A nanobody against a Prevotella LytTR family protein

How does a binder grip a surface where aromatic rings, threonine hydroxyls, charges and exposed backbone lie side by side? Covering the greasy parts sheds water favorably, but any polar group buried along the way needs a new partner. That is the problem posed by these strands and loops of a LytTR family DNA-binding domain-containing protein from Prevotella.

The target sequence is: MKLKLYNRDEIFLVNLDTVLYFKAEDHYTSVYYAKDTKQFLPFWLSQLEEAIKNQTNSSESFVRAGRSHLLNFEKVVHVSVAKETVTMYDNVDTFVTVHVSRSVVKDLAKIMKDGESKDKSCRGGEKKFHKPSTGLDFIF

The starting nanobody is: QVQLQESGGGLVQAGGSLRLSCVASGRIDDDTLMVWFRQAPGKERKFVAAIPDDKTSYAESVKGRFTISRDNAKNTVHLQMNSLKPEDTAVYYCHSYDFDLNKNYWGKGTQVTVSS

Structure prediction before any mutation:
Amino acid sequence: MKLKLYNRDEIFLVNLDTVLYFKAEDHYTSVYYAKDTKQFLPFWLSQLEEAIKNQTNSSESFVRAGRSHLLNFEKVVHVSVAKETVTMYDNVDTFVTVHVSRSVVKDLAKIMKDGESKDKSCRGGEKKFHKPSTGLDFIF
Amino acid sequence: QVQLQESGGGLVQAGGSLRLSCVASGRIDDDTLMVWFRQAPGKERKFVAAIPDDKTSYAESVKGRFTISRDNAKNTVHLQMNSLKPEDTAVYYCHSYDFDLNKNYWGKGTQVTVSS
């Protein structure tokens, strides 16, 4: 799934399938990929959220985590409330852990638990996160 | 810094068995996820099995045929592969991920070839 972003003189392409998370900076957003790879986009995080919503079917896969992070929830494989961490897997071979606030981790943990125990008939307006079966089971 | 060394690969006929071993030079504990991956020629590396603690997880294609185990006293992880099929032919990689250090470590890989 590709995201296209424009300013006056430039076009930016972002392959959302390979993104782990976005992180807001002062005047731009960093895109984090696996293997310590990142990209700078001259857009605010809110502009990226809007672009994802308008251009793609992936808006429900990206979860806002506090003010500064937008996580690809299809990549999240582990959360730790005690350590205040979220661990992501790129669906290839790389795990990455980020630290986030306790309140964010608790919200993410609720989303993961609801996804484990729900059926598809959940009421409208509620976000559903359905991880592809990778054969991985994770322990908190 | 962890270094990983795989062994036990080779050529085997379909229906046969192999046991892979991975020896780590550094500490393996509860904060270390041990994983086997494989990469067939021209394909992306894919998950095979993981043992994050005493629990095990398997890719659907290997469930019931492969068994992952570990011996933390010897810093060793094993993959017992039974009922091998030609589609199991790949380079098998040992992988270690440390949750606290956010570090990924890879072995060199060992070739497994299953002839029909």

Residues are numbered sequentially along each chain, without an antibody numbering scheme. Every structure and outcome here is computed, and nobody has measured binding. Each candidate makes one replacement in the current lead, the best design so far, and is compared with it.

Briefly, what is Tyr97Arg, in the binder's CDR3, predicted to do to binding? It impairs it, and the starting design stays. The tyrosine lies against target Thr87 and Phe95 and hydrogen-bonds to target Thr97, including its backbone. With arginine, no reliable complex emerges. A flexible, charged chain is probably a poor substitute for a compact ring on this uncharged patch.

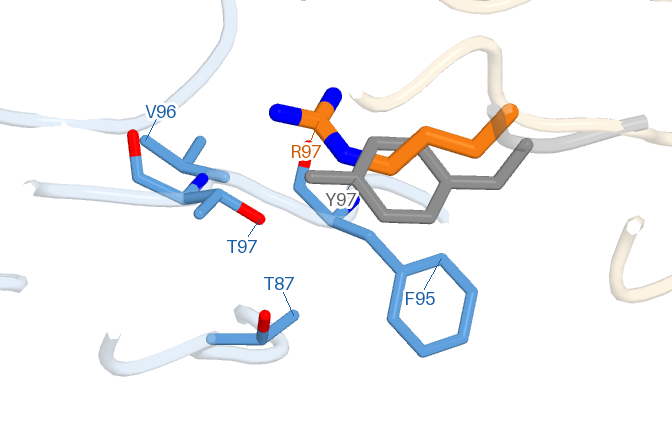
Tyr97Arg is overlaid on the earlier pose near target Thr87, Phe95, Val96 and Thr97, with the old side chain gray, the new one orange and the target blue. Each close-up shows one of several predicted models, with close polar atoms joined by dashes; only those that persist from model to model count as bonds in the text.

Is the interaction likely to be reinforced by Phe99Ile, also in CDR3? Yes, likely reinforced, and this becomes the current lead. Phenylalanine rests on target His78 and Thr87, whereas isoleucine only grazes these and target Thr85 and Thr97. Elsewhere, binder Asp31 settles against target Lys83, and binder Tyr97 reaches target Val96. Perhaps the smaller side chain lets its neighbors seat better.

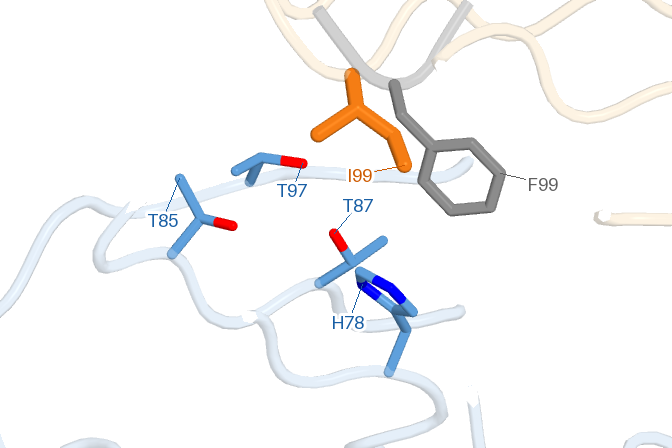
Phe99Ile is shown with target His78, Thr85, Thr87 and Thr97.

Does Asn104Pro, further along CDR3, give better predicted affinity than the current lead has? No, far poorer, so it is dropped. The asparagine hydrogen-bonds to the backbone of target Phe95, and with proline the binder finds no dependable placement. Proline has no hydrogen to donate and restricts the backbone, and either property could be responsible.

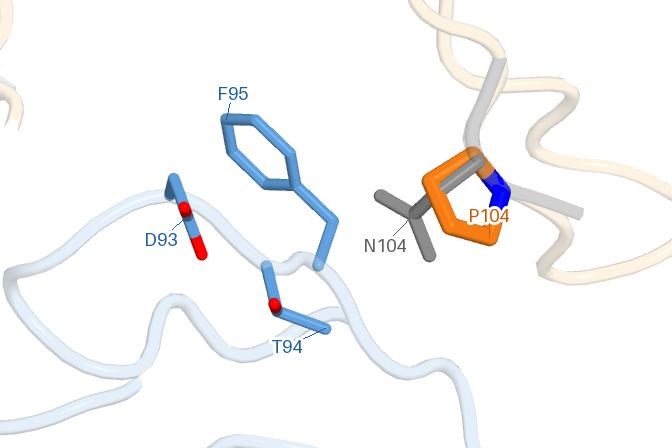
Asn104Pro is overlaid on the earlier pose beside target Asp93, Thr94 and Phe95.

Would you expect Tyr97Met to help the binder engage the target? No, it should hinder engagement severely, and tyrosine stays. Its contacts with target Thr87, Phe95, Val96 and Thr97 give way to an uncertain pose. Methionine is hydrophobic but flexible, which suggests that greasiness without the ring's shape is not enough.

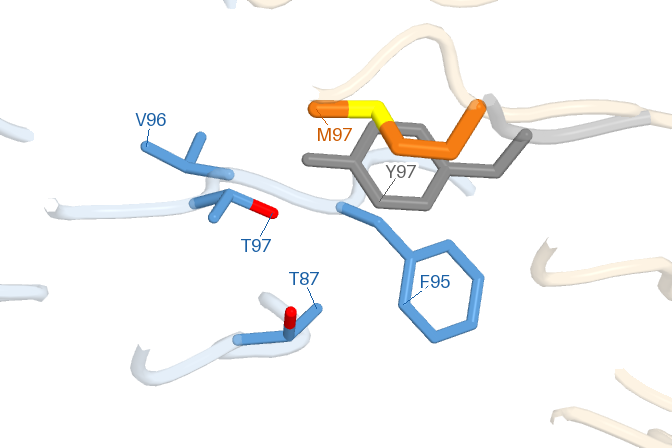
Tyr97Met is shown with target Thr87, Phe95, Val96 and Thr97.

What does Pro52Met, in CDR2, do to predicted binding? It improves it and is carried forward. Proline touches target Phe138, while the longer methionine reaches target His78, whose ring offers a plausible surface for a sulfur-containing chain. Binder Lys55 also gains a hydrogen bond to the backbone of target Phe140, and binder Ser57 nestles against target Asp137. The benefit may come from reach, from a freer loop, or both.

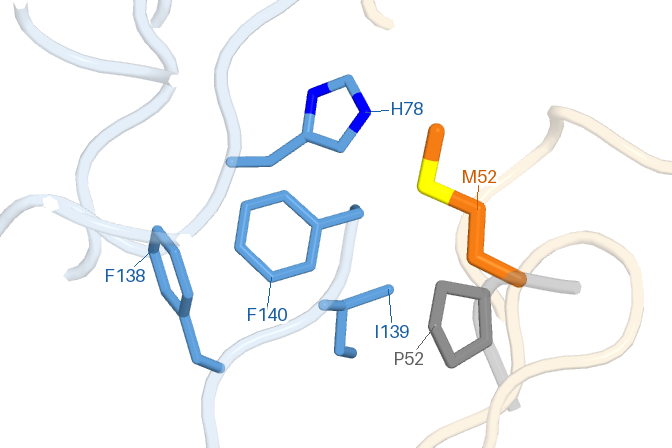
Pro52Met is shown with target His78, Phe138, Ile139 and Phe140.

Is Tyr97Phe likely to strengthen the interaction? Yes, it likely does, and it joins the current lead. Removing the hydroxyl leaves the ring against target Thr87, Phe95 and Val96. Position 97 trades its hydrogen bonds to target Thr97 for simple contact, and the backbone of binder Ile99 now bonds to that threonine. The contacts just gained by binder Lys55 and Ser57 disappear. Apparently the ring matters more than the hydroxyl.

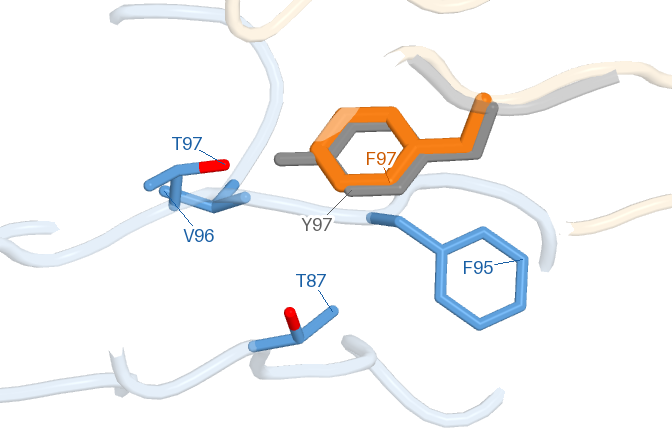
Tyr97Phe is shown with target Thr87, Phe95, Val96 and Thr97.

Does Asn102Leu, in CDR3, raise the computed affinity above the current lead's? No, it lowers it sharply and is discarded. Asparagine sits against target Thr97 and hydrogen-bonds to its backbone, while the leucine candidate has no convincing pose. The side chains are similar in size, so the likely loss is the amide that satisfies the target's backbone.

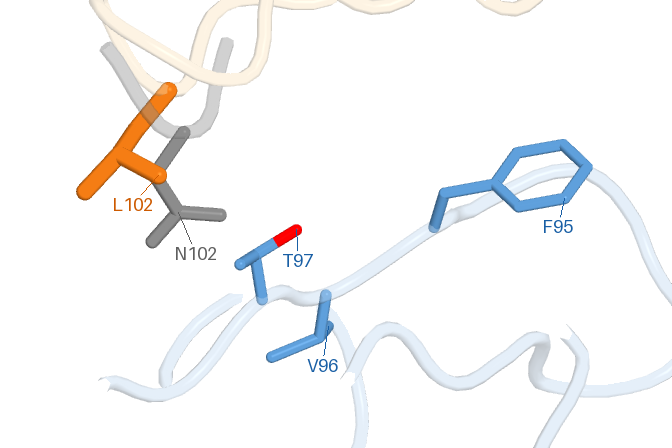
Asn102Leu is shown with target Phe95, Val96 and Thr97.

Would you expect Ser57Tyr, in CDR2, to help engagement? No, engagement seems unaffected in the model, so serine stays. Serine hydrogen-bonds to target Asp137, including its backbone, and touches target Phe138. Tyrosine gives up those bonds and spreads over target Phe138, Ile139 and Phe140. This could be an even trade, or the position may simply matter little.

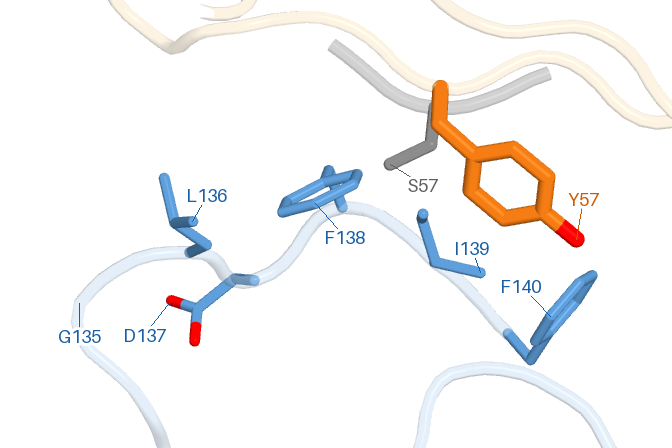
Ser57Tyr is shown with the target stretch from Gly135 to Phe140.

And what is the predicted effect of Ser57Ala on binding? Essentially none, and the current lead stands. Alanine loses the bonds to target Asp137 and keeps no lasting target contact. Since nothing compensates, this position probably contributes little. Hydrogen bonds near a chain's end may be worth no more than the bonds to water they replace.

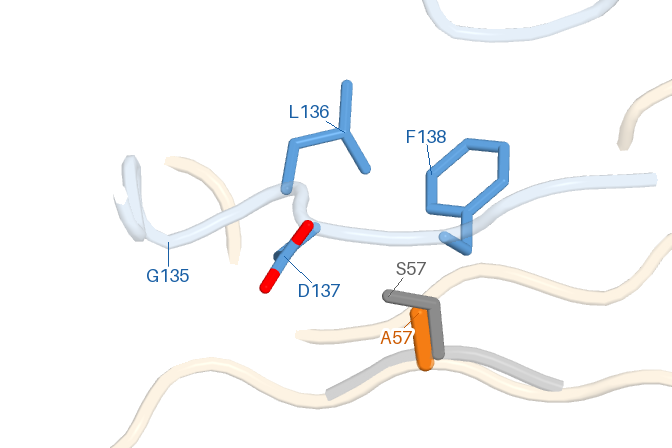
Ser57Ala is shown with target Gly135, Leu136, Asp137 and Phe138.

Is the interaction likely to be reinforced by Phe97Trp? No, it is likely to be badly undermined, and phenylalanine remains. The ring's fit against target Thr87, Phe95, Val96 and Thr97 is replaced by no trustworthy arrangement. Tryptophan is aromatic too, but its fused rings are presumably too broad for the space.

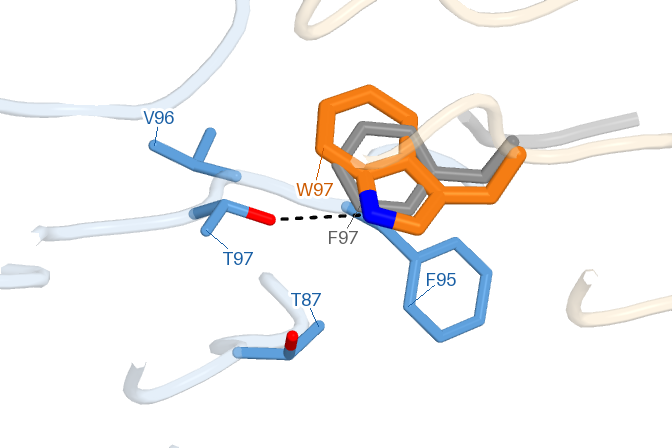
Phe97Trp is shown with target Thr87, Phe95, Val96 and Thr97.

Does Leu33Ile, in CDR1, give better predicted affinity than the current lead has? No, about equal, and it is not adopted. Both isomers lean on target Phe95. Binder Asp31 gains contact with target Lys83, while binder Phe37, Phe97 and Ile99 lose contact with target Phe95, Thr97 and Thr85, respectively. Either branching pattern seems adequate beside the target's ring.

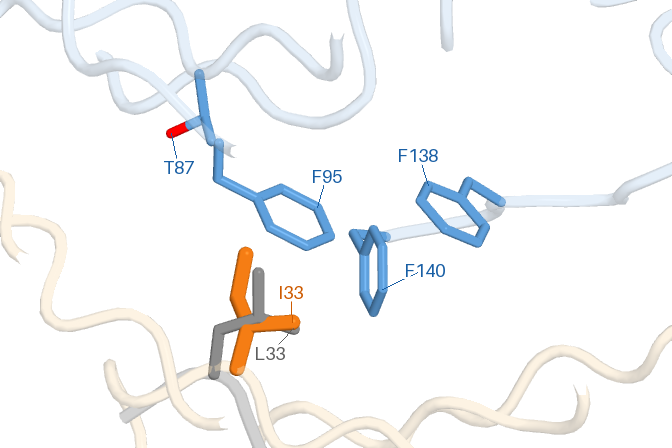
Leu33Ile is shown with target Thr87, Phe95, Phe138 and Phe140.

Would you expect Tyr58Glu, in CDR2, to help the binder engage? No, it should make little difference, and tyrosine is kept. Both side chains merely brush target Gly135, although binder Ser57 loses touch with target Phe138. A position this peripheral can probably leave its new charge in water.

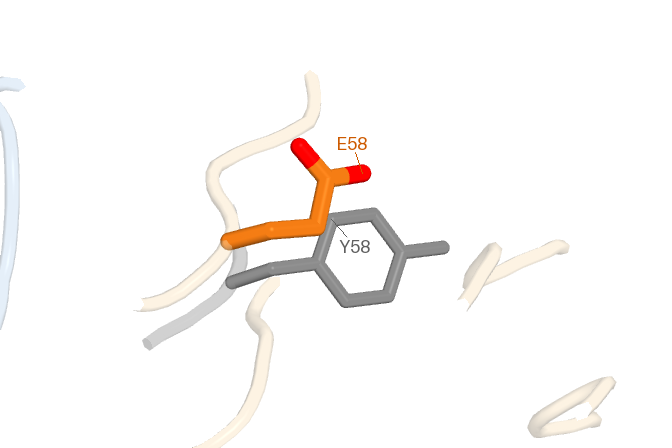
Tyr58Glu is shown with no target residue near enough to draw.

In short, how does Lys55Phe, also in CDR2, affect modelled binding? Hardly at all, so the current lead is unchanged. Lysine skims target Ile139, while phenylalanine meets target Phe140. Binder Asp31 gains contact with target Lys83, and binder Phe37 loses it with target Phe95. Pairing rings at the target's very last residue apparently buys little.

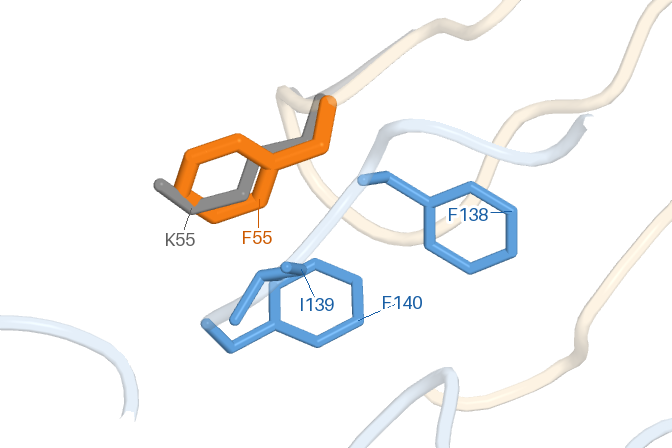
Lys55Phe is shown with target Phe138, Ile139 and Phe140.

Is His95Arg, in CDR3, likely to reinforce the interaction? No, it likely weakens it, and histidine stays. The binder's histidine lies against target Phe95, whereas arginine only just reaches target Asp93 and forms no salt bridge. A nearby opposite charge does not seem to repay the lost ring contact.

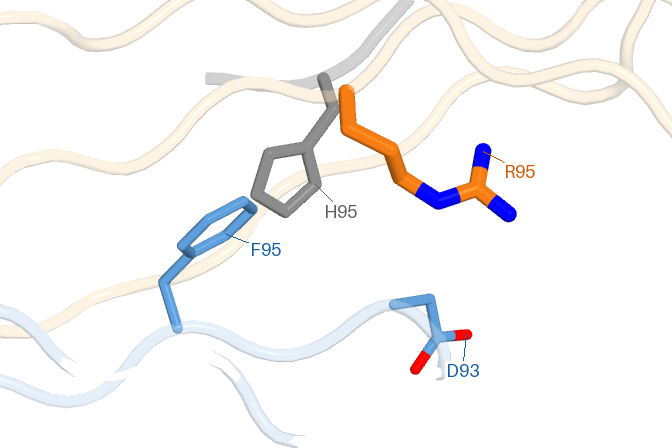
His95Arg is shown with target Asp93 and Phe95.

Does Phe97Arg give higher predicted affinity than the current lead has? No, far lower, and it is set aside. The contacts with target Thr87, Phe95, Val96 and Thr97 yield to an unresolved pose. As with the earlier arginine, losing the ring and burying a charge are plausible causes.

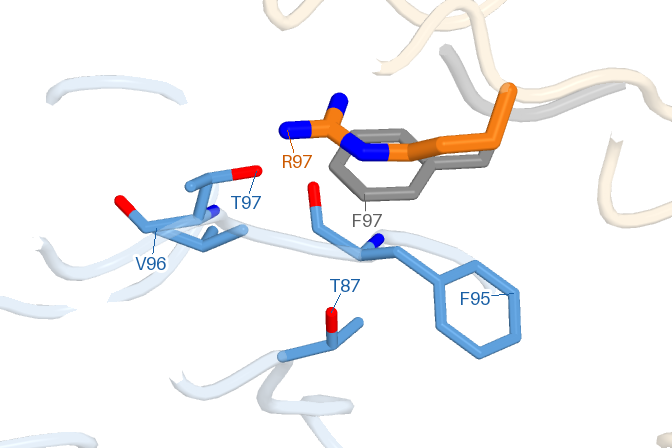
Phe97Arg is overlaid on the earlier pose near target Thr87, Phe95, Val96 and Thr97.

The best design overall carries Phe99Ile, Pro52Met and Tyr97Phe. It is predicted to bind far better than the start, and its interface is modelled with confidence.

Its sequence is: QVQLQESGGGLVQAGGSLRLSCVASGRIDDDTLMVWFRQAPGKERKFVAAIMDDKTSYAESVKGRFTISRDNAKNTVHLQMNSLKPEDTAVYYCHSFDIDLNKNYWGKGTQVTVSS

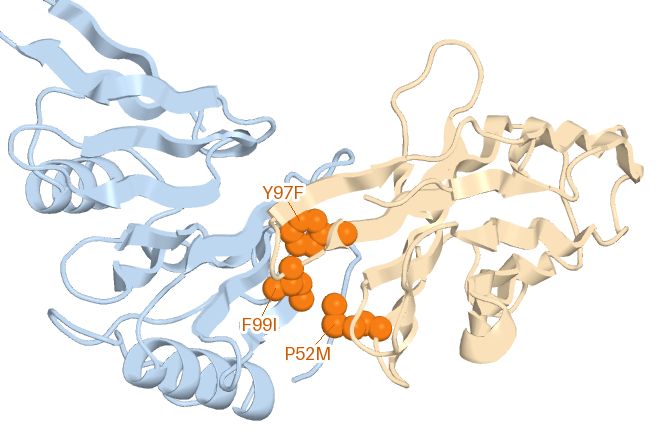
The final complex shows the target in pale blue and the binder in pale orange, with side chains that differ from the start as orange spheres.

So what does this target want? The predictions favor covering its strand around Phe95 to Thr97 while satisfying the backbone there. On the binder, that means a six-membered aromatic ring at 97, preferably phenylalanine, histidine at 95, and asparagines at 102 and 104 for backbone hydrogen bonds. Isoleucine is favored at 99, methionine at 52, and either leucine or isoleucine at 33.

Around this core, binder Asp31 and Asp100 form salt bridges with target Lys83, and binder Arg45 with target Asp93, though none of these is tested by replacement. Binder positions 55, 57 and 58, near the target's tail, appear tolerant and offer little gain. The predictions argue against charged, flexible or oversized side chains at binder 97, arginine at 95, leucine at 102 and proline at 104.